Binder replacements against Thioredoxin C-1

The target is Thioredoxin C-1, from unclassified Caudoviricetes.

Target sequence: MKILKFYADWCGPCKALSNALAGIEGDLAERNVKLENINADDKDELAADFGVRGLPTTLIIAEDGETVLFRKPGMYSKEDLLAIIDELQKPK

Starting binder: NPIFEKVVKEILEDFVEDNKRDIRKLFKENKKASKEEVERVRKRMYRKAEYRFFTFFGEGIAEEYVEKFEKKLKKMDKYADKEVKKIVKKYQ

Predicted starting complex, target first:
């Protein structure tokens, strides 16, 4: 699974979210999850393809690169994101 | 709704000014900027206005407000197009 975090340089809440997620890389690596930061101004077709309308928006994408497992517009905590990942990775 | 009208007015006014500012910047940096480069800037400003709207009101805002906003944005885009064309003529 892969995380796509959509942002824009003019987006204040996007910067706040990045700060809230500081240091998450180790936690994600432990879970074999990659996070990709997507500038929505540069990748407008990708943002549109995933139905991203507001910023920030965070998606968790399945191994197929297309299926959206989880969608979170707006702010959240590092702990909330990790809990969602752990839930999605449960075998059953 | 006075909050809706105020926020939308601000977004649309900024949209026009953003178009003019960024098109002038485009030609300042590349006096031979192509029609495609102009359209790319205009598309980005349109999406920025949409992102600001949904970031402020949330993606769950009632569809009637989305329709009102989109209608106003389309009208303002026609105005912005005319203003941008005046700017482009100055560099040709």
């Amino acid at each position: 699974m892969k995380i796509l975090k959509f942002y824009a340089d003019w987006c204040g809440p996007c910067k706040a979210l990045s700060n809230a997620l500081a240091g998450i890389e180790g936690d994600l690596a432990e879970r074999n999850v990659k996070l990709e930061n997507i500038n929505a101004d540069d990748k407008d077709e990708l943002a549109a393809d995933f139905g991203v309308r507001g910023l920030p928006t965070t998606l968790i994408i399945a191994e197929d690169g297309e299926t959206v497992l989880f969608r979170k517009p707006g702010m959240y905590s590092k702990e909330d994101l990790l809990a969602i990942i752990d839930e999605l990775q449960k075998p059953k | 709704n006075p909050i809706f009208e105020k926020v939308v007015k601000e977004i649309l006014e900024d949209f026009v000014e953003d178009n003019k500012r960024d098109i002038r910047k485009l030609f300042k940096e590349n006096k031979k900027a192509s029609k495609e480069e102009v359209e790319r800037v205009r598309k980005r400003m349109y999406r920025k206005a949409e992102y600001r709207f949904f970031t402020f009101f949330g993606e769950g805002i009632a569809e009637e407000y989305v329709e009102k906003f989109e209608k106003k944005l389309k009208k303002m885009d026609k105005y912005a197009d005319k203003e941008v064309k005046k700017i482009v003529k100055k560099y040709q």

All structures and effects on binding are computed, not measured.

Q: Following F54→E/E59→F, how does the binder compare with the starting design, our template?

A: It is predicted to bind worse. In the template, binder F54 rests against target R53, while binder E59 forms a salt bridge with target R71 and hydrogen bonds to the target backbone at R53 and G54. Phenylalanine cannot make those polar contacts, but the variant has no reliable pose, and either replacement could be responsible.

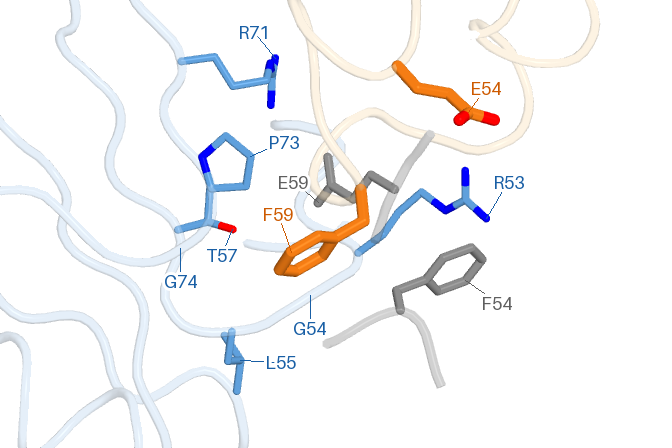
F54→E/E59→F near target R53, G54 and R71, with old side chains gray, new ones orange and target residues blue. Each close-up shows one of several predicted models, with close polar atoms joined by dashes; the text counts only contacts that most of the models share.

Q: Is the E50→K/F54→L variant worse at binding than the template?

A: Yes, it is modelled as worse. Beforehand, binder E50 grazes target R53 and binder F54 packs against it. Added positive charge or the missing ring may hurt, though the variant cannot be placed with confidence.

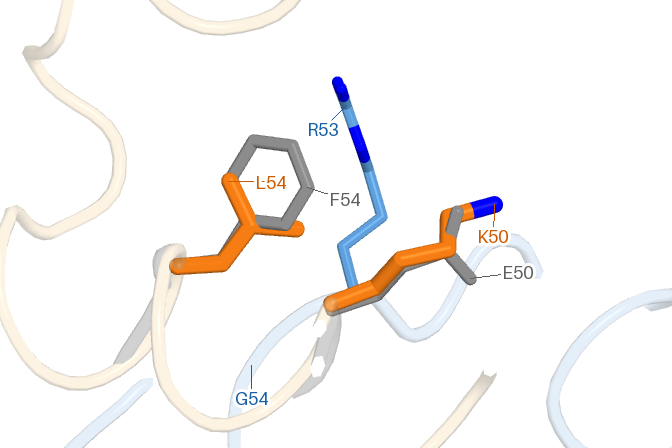
E50→K/F54→L laid onto the template's pose, beside target R53 and G54.

Q: Would Y51→I make this binder worse at binding or better?

A: Far better, by prediction. On the binder's second helix, Y51 touches target W10, A40, R53 and L55. Isoleucine keeps only hydrophobic W10 and L55, and neighbouring contacts rearrange, with binder T55 now reaching target W10. The rigid tyrosine ring may fit this site awkwardly. This variant becomes the template.

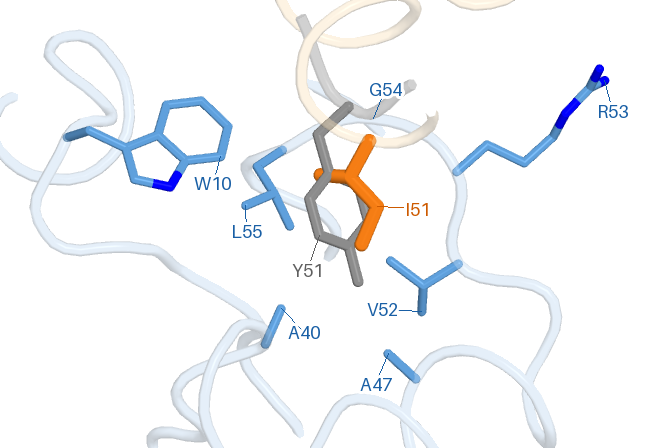
Y51→I among target W10, A40, R53 and L55.

Q: If the template acquires R44→A/R52→K, which direction does binding move?

A: Upward, in the model. Binder position 44 still lies against target D44, and position 52 against target W10, so the contacts neither explain the gain nor single out a replacement. Both carry forward.

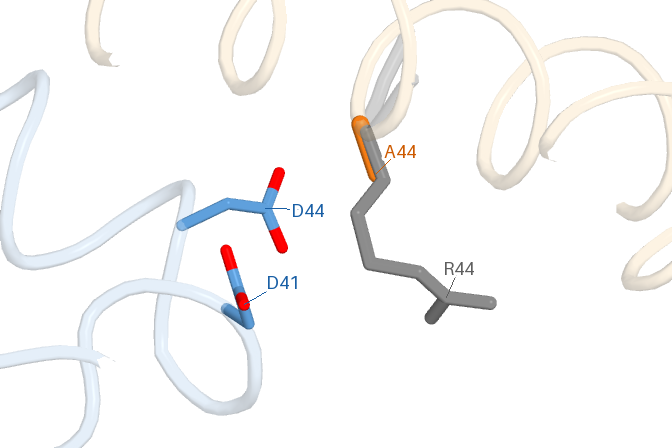
R44→A beside target D41 and D44.

Q: What's the verdict on T55→S?

A: Unfavourable, with weaker predicted binding. Serine keeps the contact with target W10 and the hydrogen bond to the backbone of target L55, but stops packing against L55. Threonine's methyl group probably supplies that packing.

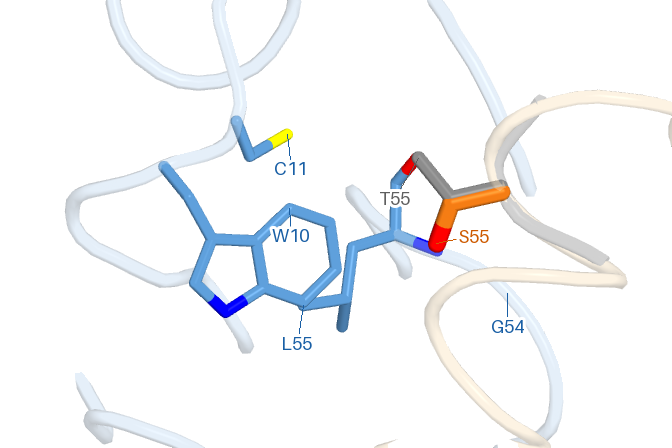
T55→S beside target W10 and L55.

Q: Evaluate I51→R: better binder, worse binder, or equivalent?

A: A better binder, as computed. Arginine retains isoleucine's contacts with target W10 and L55. It also touches target A40, hydrogen bonds to that residue's backbone, and forms salt bridges with target D41 and D44. Its flexible carbon stem seems to serve the hydrophobic patch while its charged tip reaches the acids beyond. Although binder T55 no longer packs against target L55, this becomes the template.

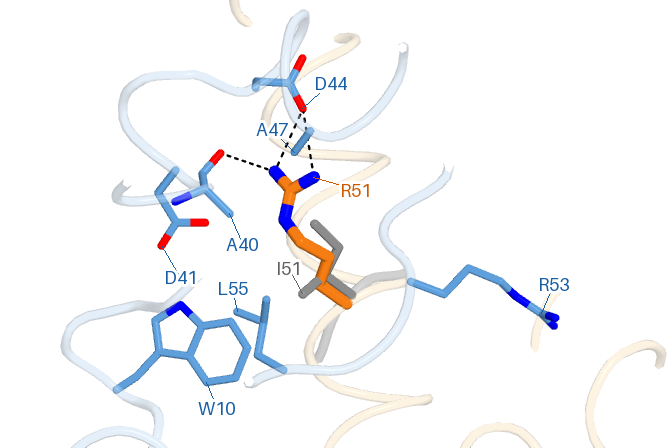
I51→R among target W10, A40, D41, D44 and L55.

Q: Following F54→M/T55→S, how does the binder compare with the template?

A: It is expected to bind worse. Methionine still meets target R53, and serine preserves threonine's contacts with target W10 and L55. However, binder E59 loses its packing against target R53 and G54, suggesting a looser fit of the binder's loop. The trial does not separate the two replacements.

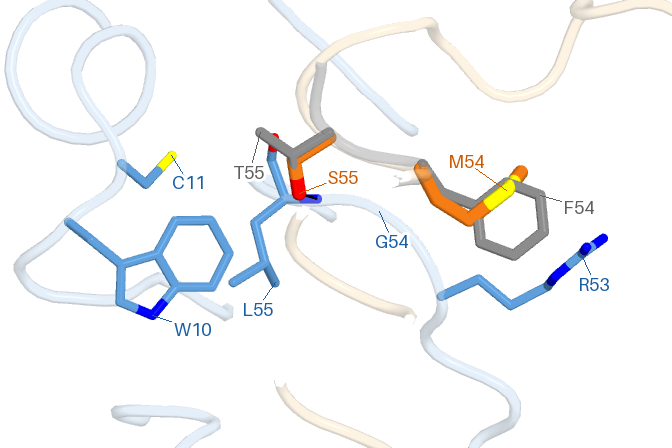
F54→M/T55→S near target W10, R53 and L55.

Q: Is the F54→R variant worse at binding than the template?

A: Yes, far worse in the prediction. Arginine touches target R53 as phenylalanine does, but brings two positive charges close together, where they probably repel. Binder E59 again stops packing against target R53 and G54.

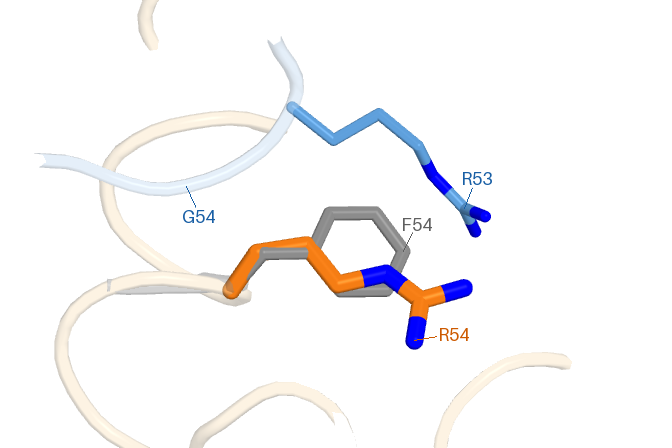
F54→R beside target R53 and G54.

Q: Would R47→K/K52→A make binding worse or better?

A: Much worse, as modelled. Lysine keeps binder R47's contacts with target D44 and A48, salt bridge included, but alanine hardly reaches target W10, where binder K52 rests. Binder R51 also loses its salt bridge to target D44. Either loss could contribute.

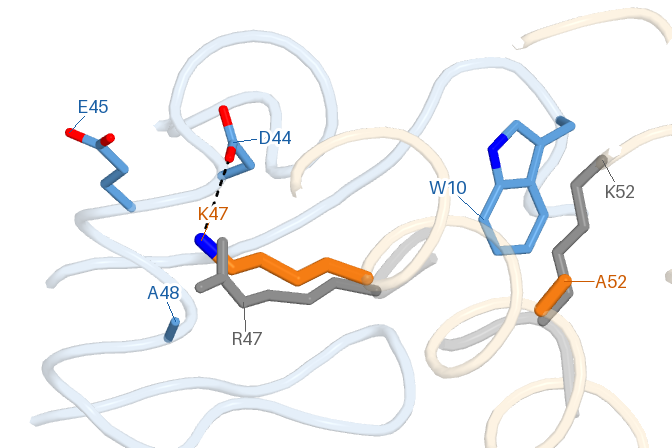
R47→K/K52→A near target W10, D44 and A48.

Q: If the template acquires R51→S/K52→Q, which way does binding move?

A: Sharply downward, by computation. Serine touches target W10 and hydrogen bonds to the backbone of target L55, but arginine's salt bridges to target D41 and D44 vanish. Glutamine gives up lysine's contact with target W10. The binder shifts, and its R40 and R47 lose their salt bridges to target E45 and D44. New contacts, including one between binder R40 and target D42, apparently cannot compensate.

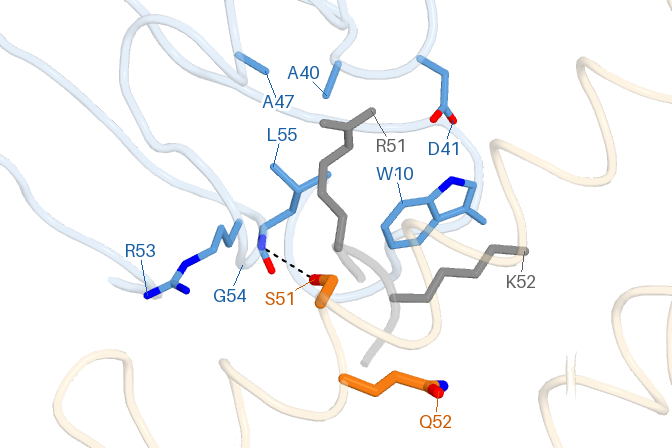
R51→S/K52→Q near target W10, A40, D41 and L55.

Q: What's the verdict on K48→R?

A: Neutral, with predicted binding about unchanged. Both side chains touch target D41, and arginine adds a salt bridge to it. Meanwhile binder R47 stops packing against target D44, perhaps offsetting the gain. The template keeps K48.

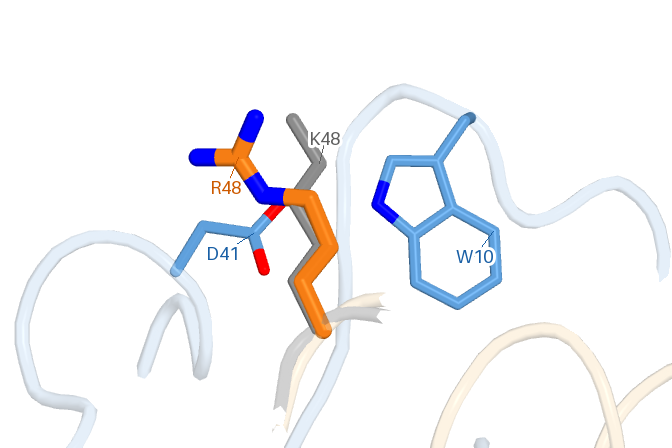
K48→R beside target W10 and D41.

Q: Evaluate E59→D: better, worse, or equivalent?

A: Roughly equivalent in the model. The shorter aspartate loses the salt bridge to target R71, but still touches target P73, keeps the hydrogen bond to the backbone of target G54, and adds a backbone hydrogen bond with target R53. That salt bridge thus appears dispensable. The template keeps E59.

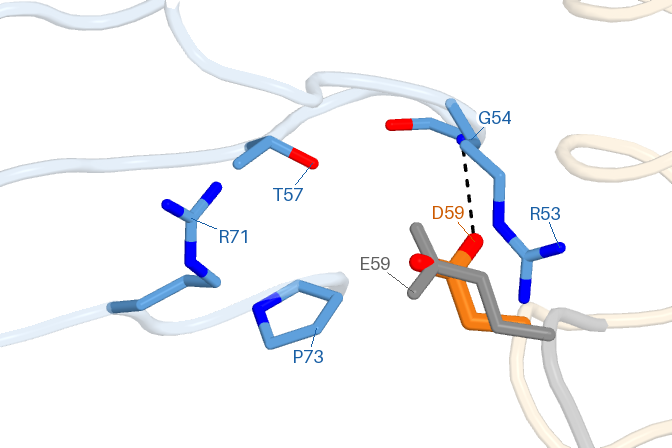
E59→D near target R53, G54, R71 and P73.

Q: Following K68→E, how does the binder compare with the template?

A: It is predicted to bind comparably. This position lies on the binder's third helix, and neither residue holds a lasting contact with the target, which probably explains why reversing the charge matters little. The template stays as it is.

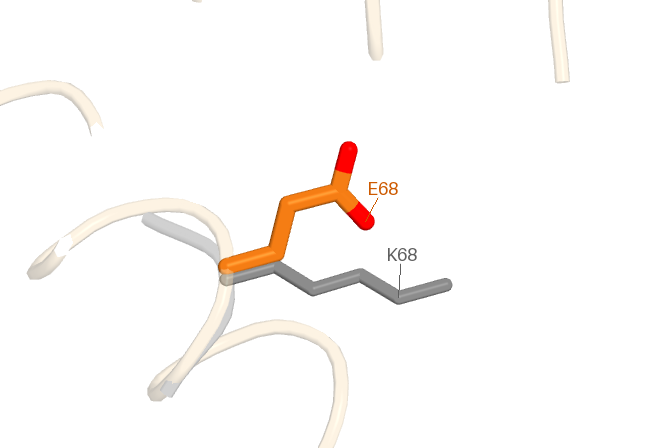
K68→E, with no target residue near enough to draw.

Q: Is the R40→Y/F54→M variant worse at binding than the template?

A: Yes, it is computed to be much worse. Binder R40's salt bridge to target E45 and binder F54's packing against target R53 both disappear, and neither new residue finds a stable partner. The binder shifts, and its E59 loses its hold on target R53 and G54. Loosening both ends of the interface may compound the damage.

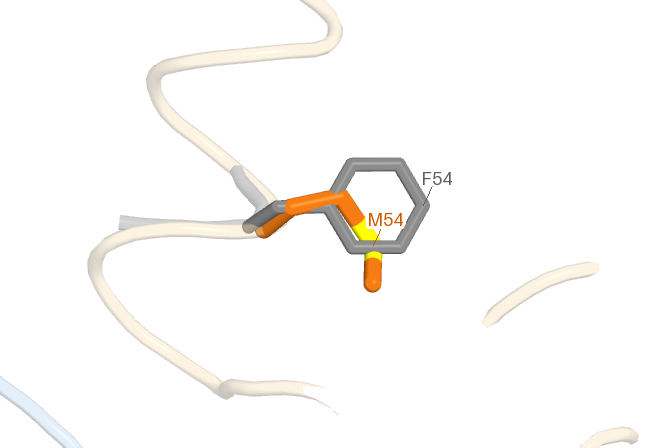
F54→M, with the old binder laid onto the new pose and no target residue near enough to draw.

Q: Would F54→W make binding worse or better?

A: Neither, according to the prediction. Tryptophan lies against target R53 as phenylalanine does, consistent with an aromatic face suiting arginine's flat, charged group. Binder E59 trades its contacts with target G54 and P73 for a salt bridge to target R53. The template keeps F54.

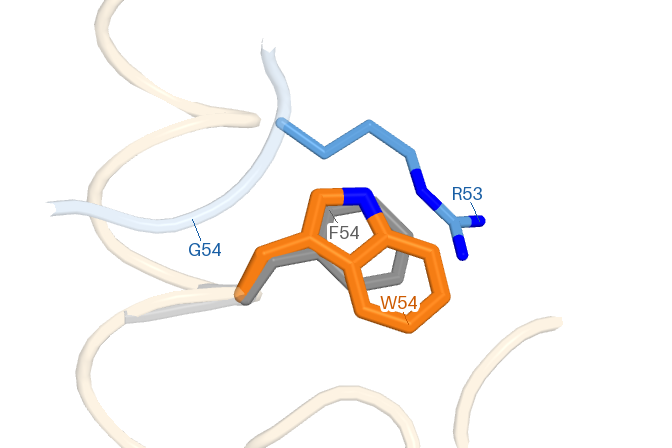
F54→W beside target R53 and G54.

Q: If the template acquires F54→K, which direction does binding move?

A: Steeply downward, as modelled. A positive chain replaces the ring that rests against target R53. Repulsion is plausible, as with arginine here, but there is no dependable pose to confirm it.

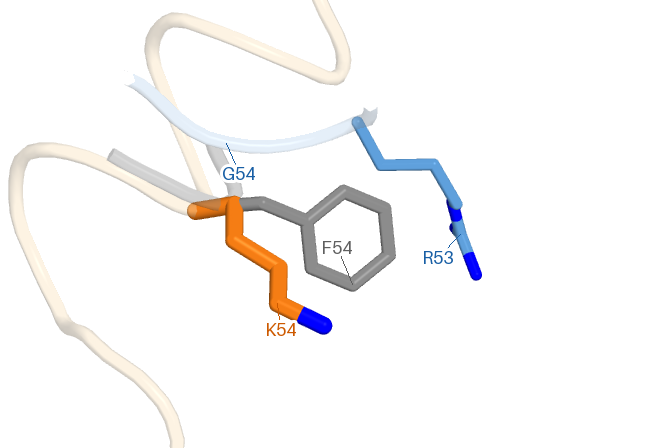
F54→K beside target R53 and G54.

Q: What's the verdict on R40→H/R51→Q?

A: Very unfavourable, with far weaker predicted binding. Histidine touches and hydrogen bonds to target E45 in place of a salt bridge. Of binder R51's partners, glutamine keeps only target W10. Losing positive charge opposite the target's acids is a likely cause, though neither replacement is tested alone.

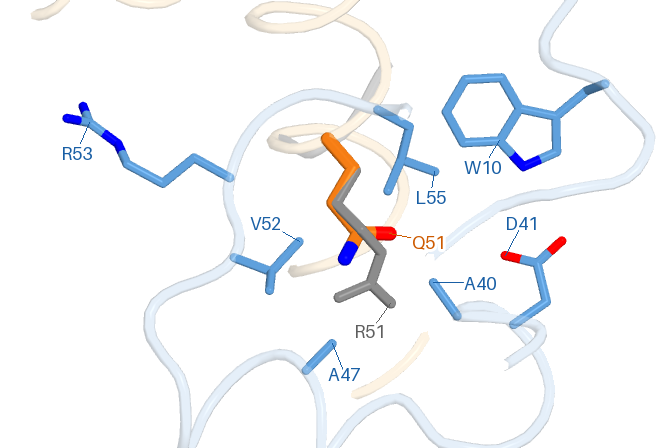
R51→Q among target W10, A40, D41 and L55.

Q: Evaluate F54→Q: better binder, worse binder, or equivalent?

A: A worse binder, by prediction. Glutamine still touches target R53, but binder E59 loses its contacts with target R53 and G54. Since glutamine is uncharged, this suggests that losing the ring is costly even without repulsion.

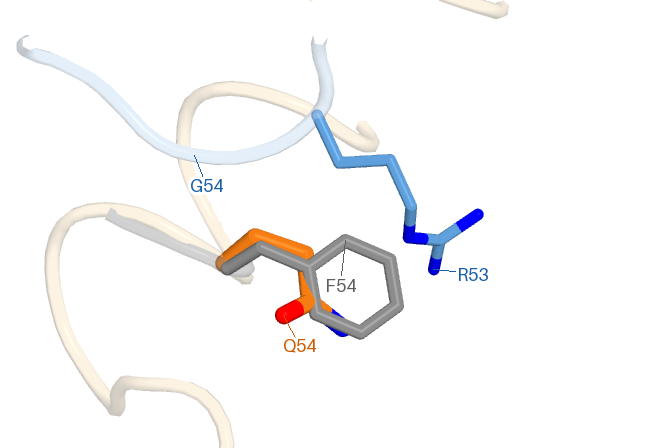
F54→Q beside target R53 and G54.

The best design overall carries R44→A/Y51→R/R52→K. It has a confidently modelled interface and is predicted to bind far better than the start.

Final binder: NPIFEKVVKEILEDFVEDNKRDIRKLFKENKKASKEEVERVRKAMYRKAERKFFTFFGEGIAEEYVEKFEKKLKKMDKYADKEVKKIVKKYQ

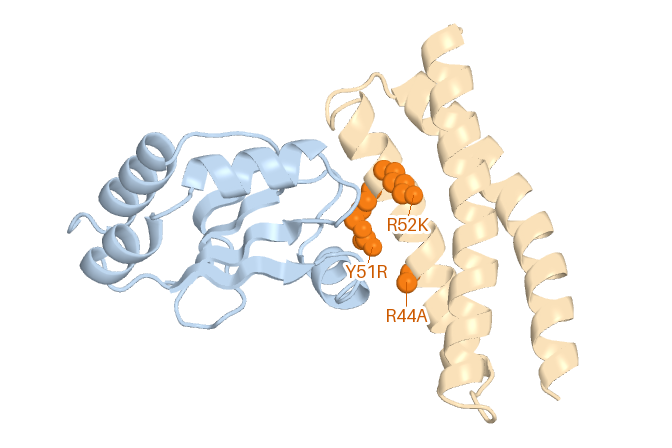
The final complex, with the target pale blue, the binder pale orange and side chains that differ from the start as orange spheres.

The predictions favour a binder helix that presents positive side chains to target D41, D44 and E45. The clearest case is arginine at binder position 51, which reaches target D41 and D44 while covering target W10 and L55. Binder R40 and R47 add salt bridges, and binder A44 and K52 help as a pair, though none of these four is tested alone.

Further along the binder, the predictions favour phenylalanine or tryptophan at 54, against target R53, and threonine at 55, bonded to the backbone of target L55. Either acidic residue serves at binder position 59, and either lysine or arginine at 48. They disfavour non-aromatic side chains at binder position 54, especially positive ones, as well as serine at 55 and combinations that strip positive charge from 40, 51 or 52.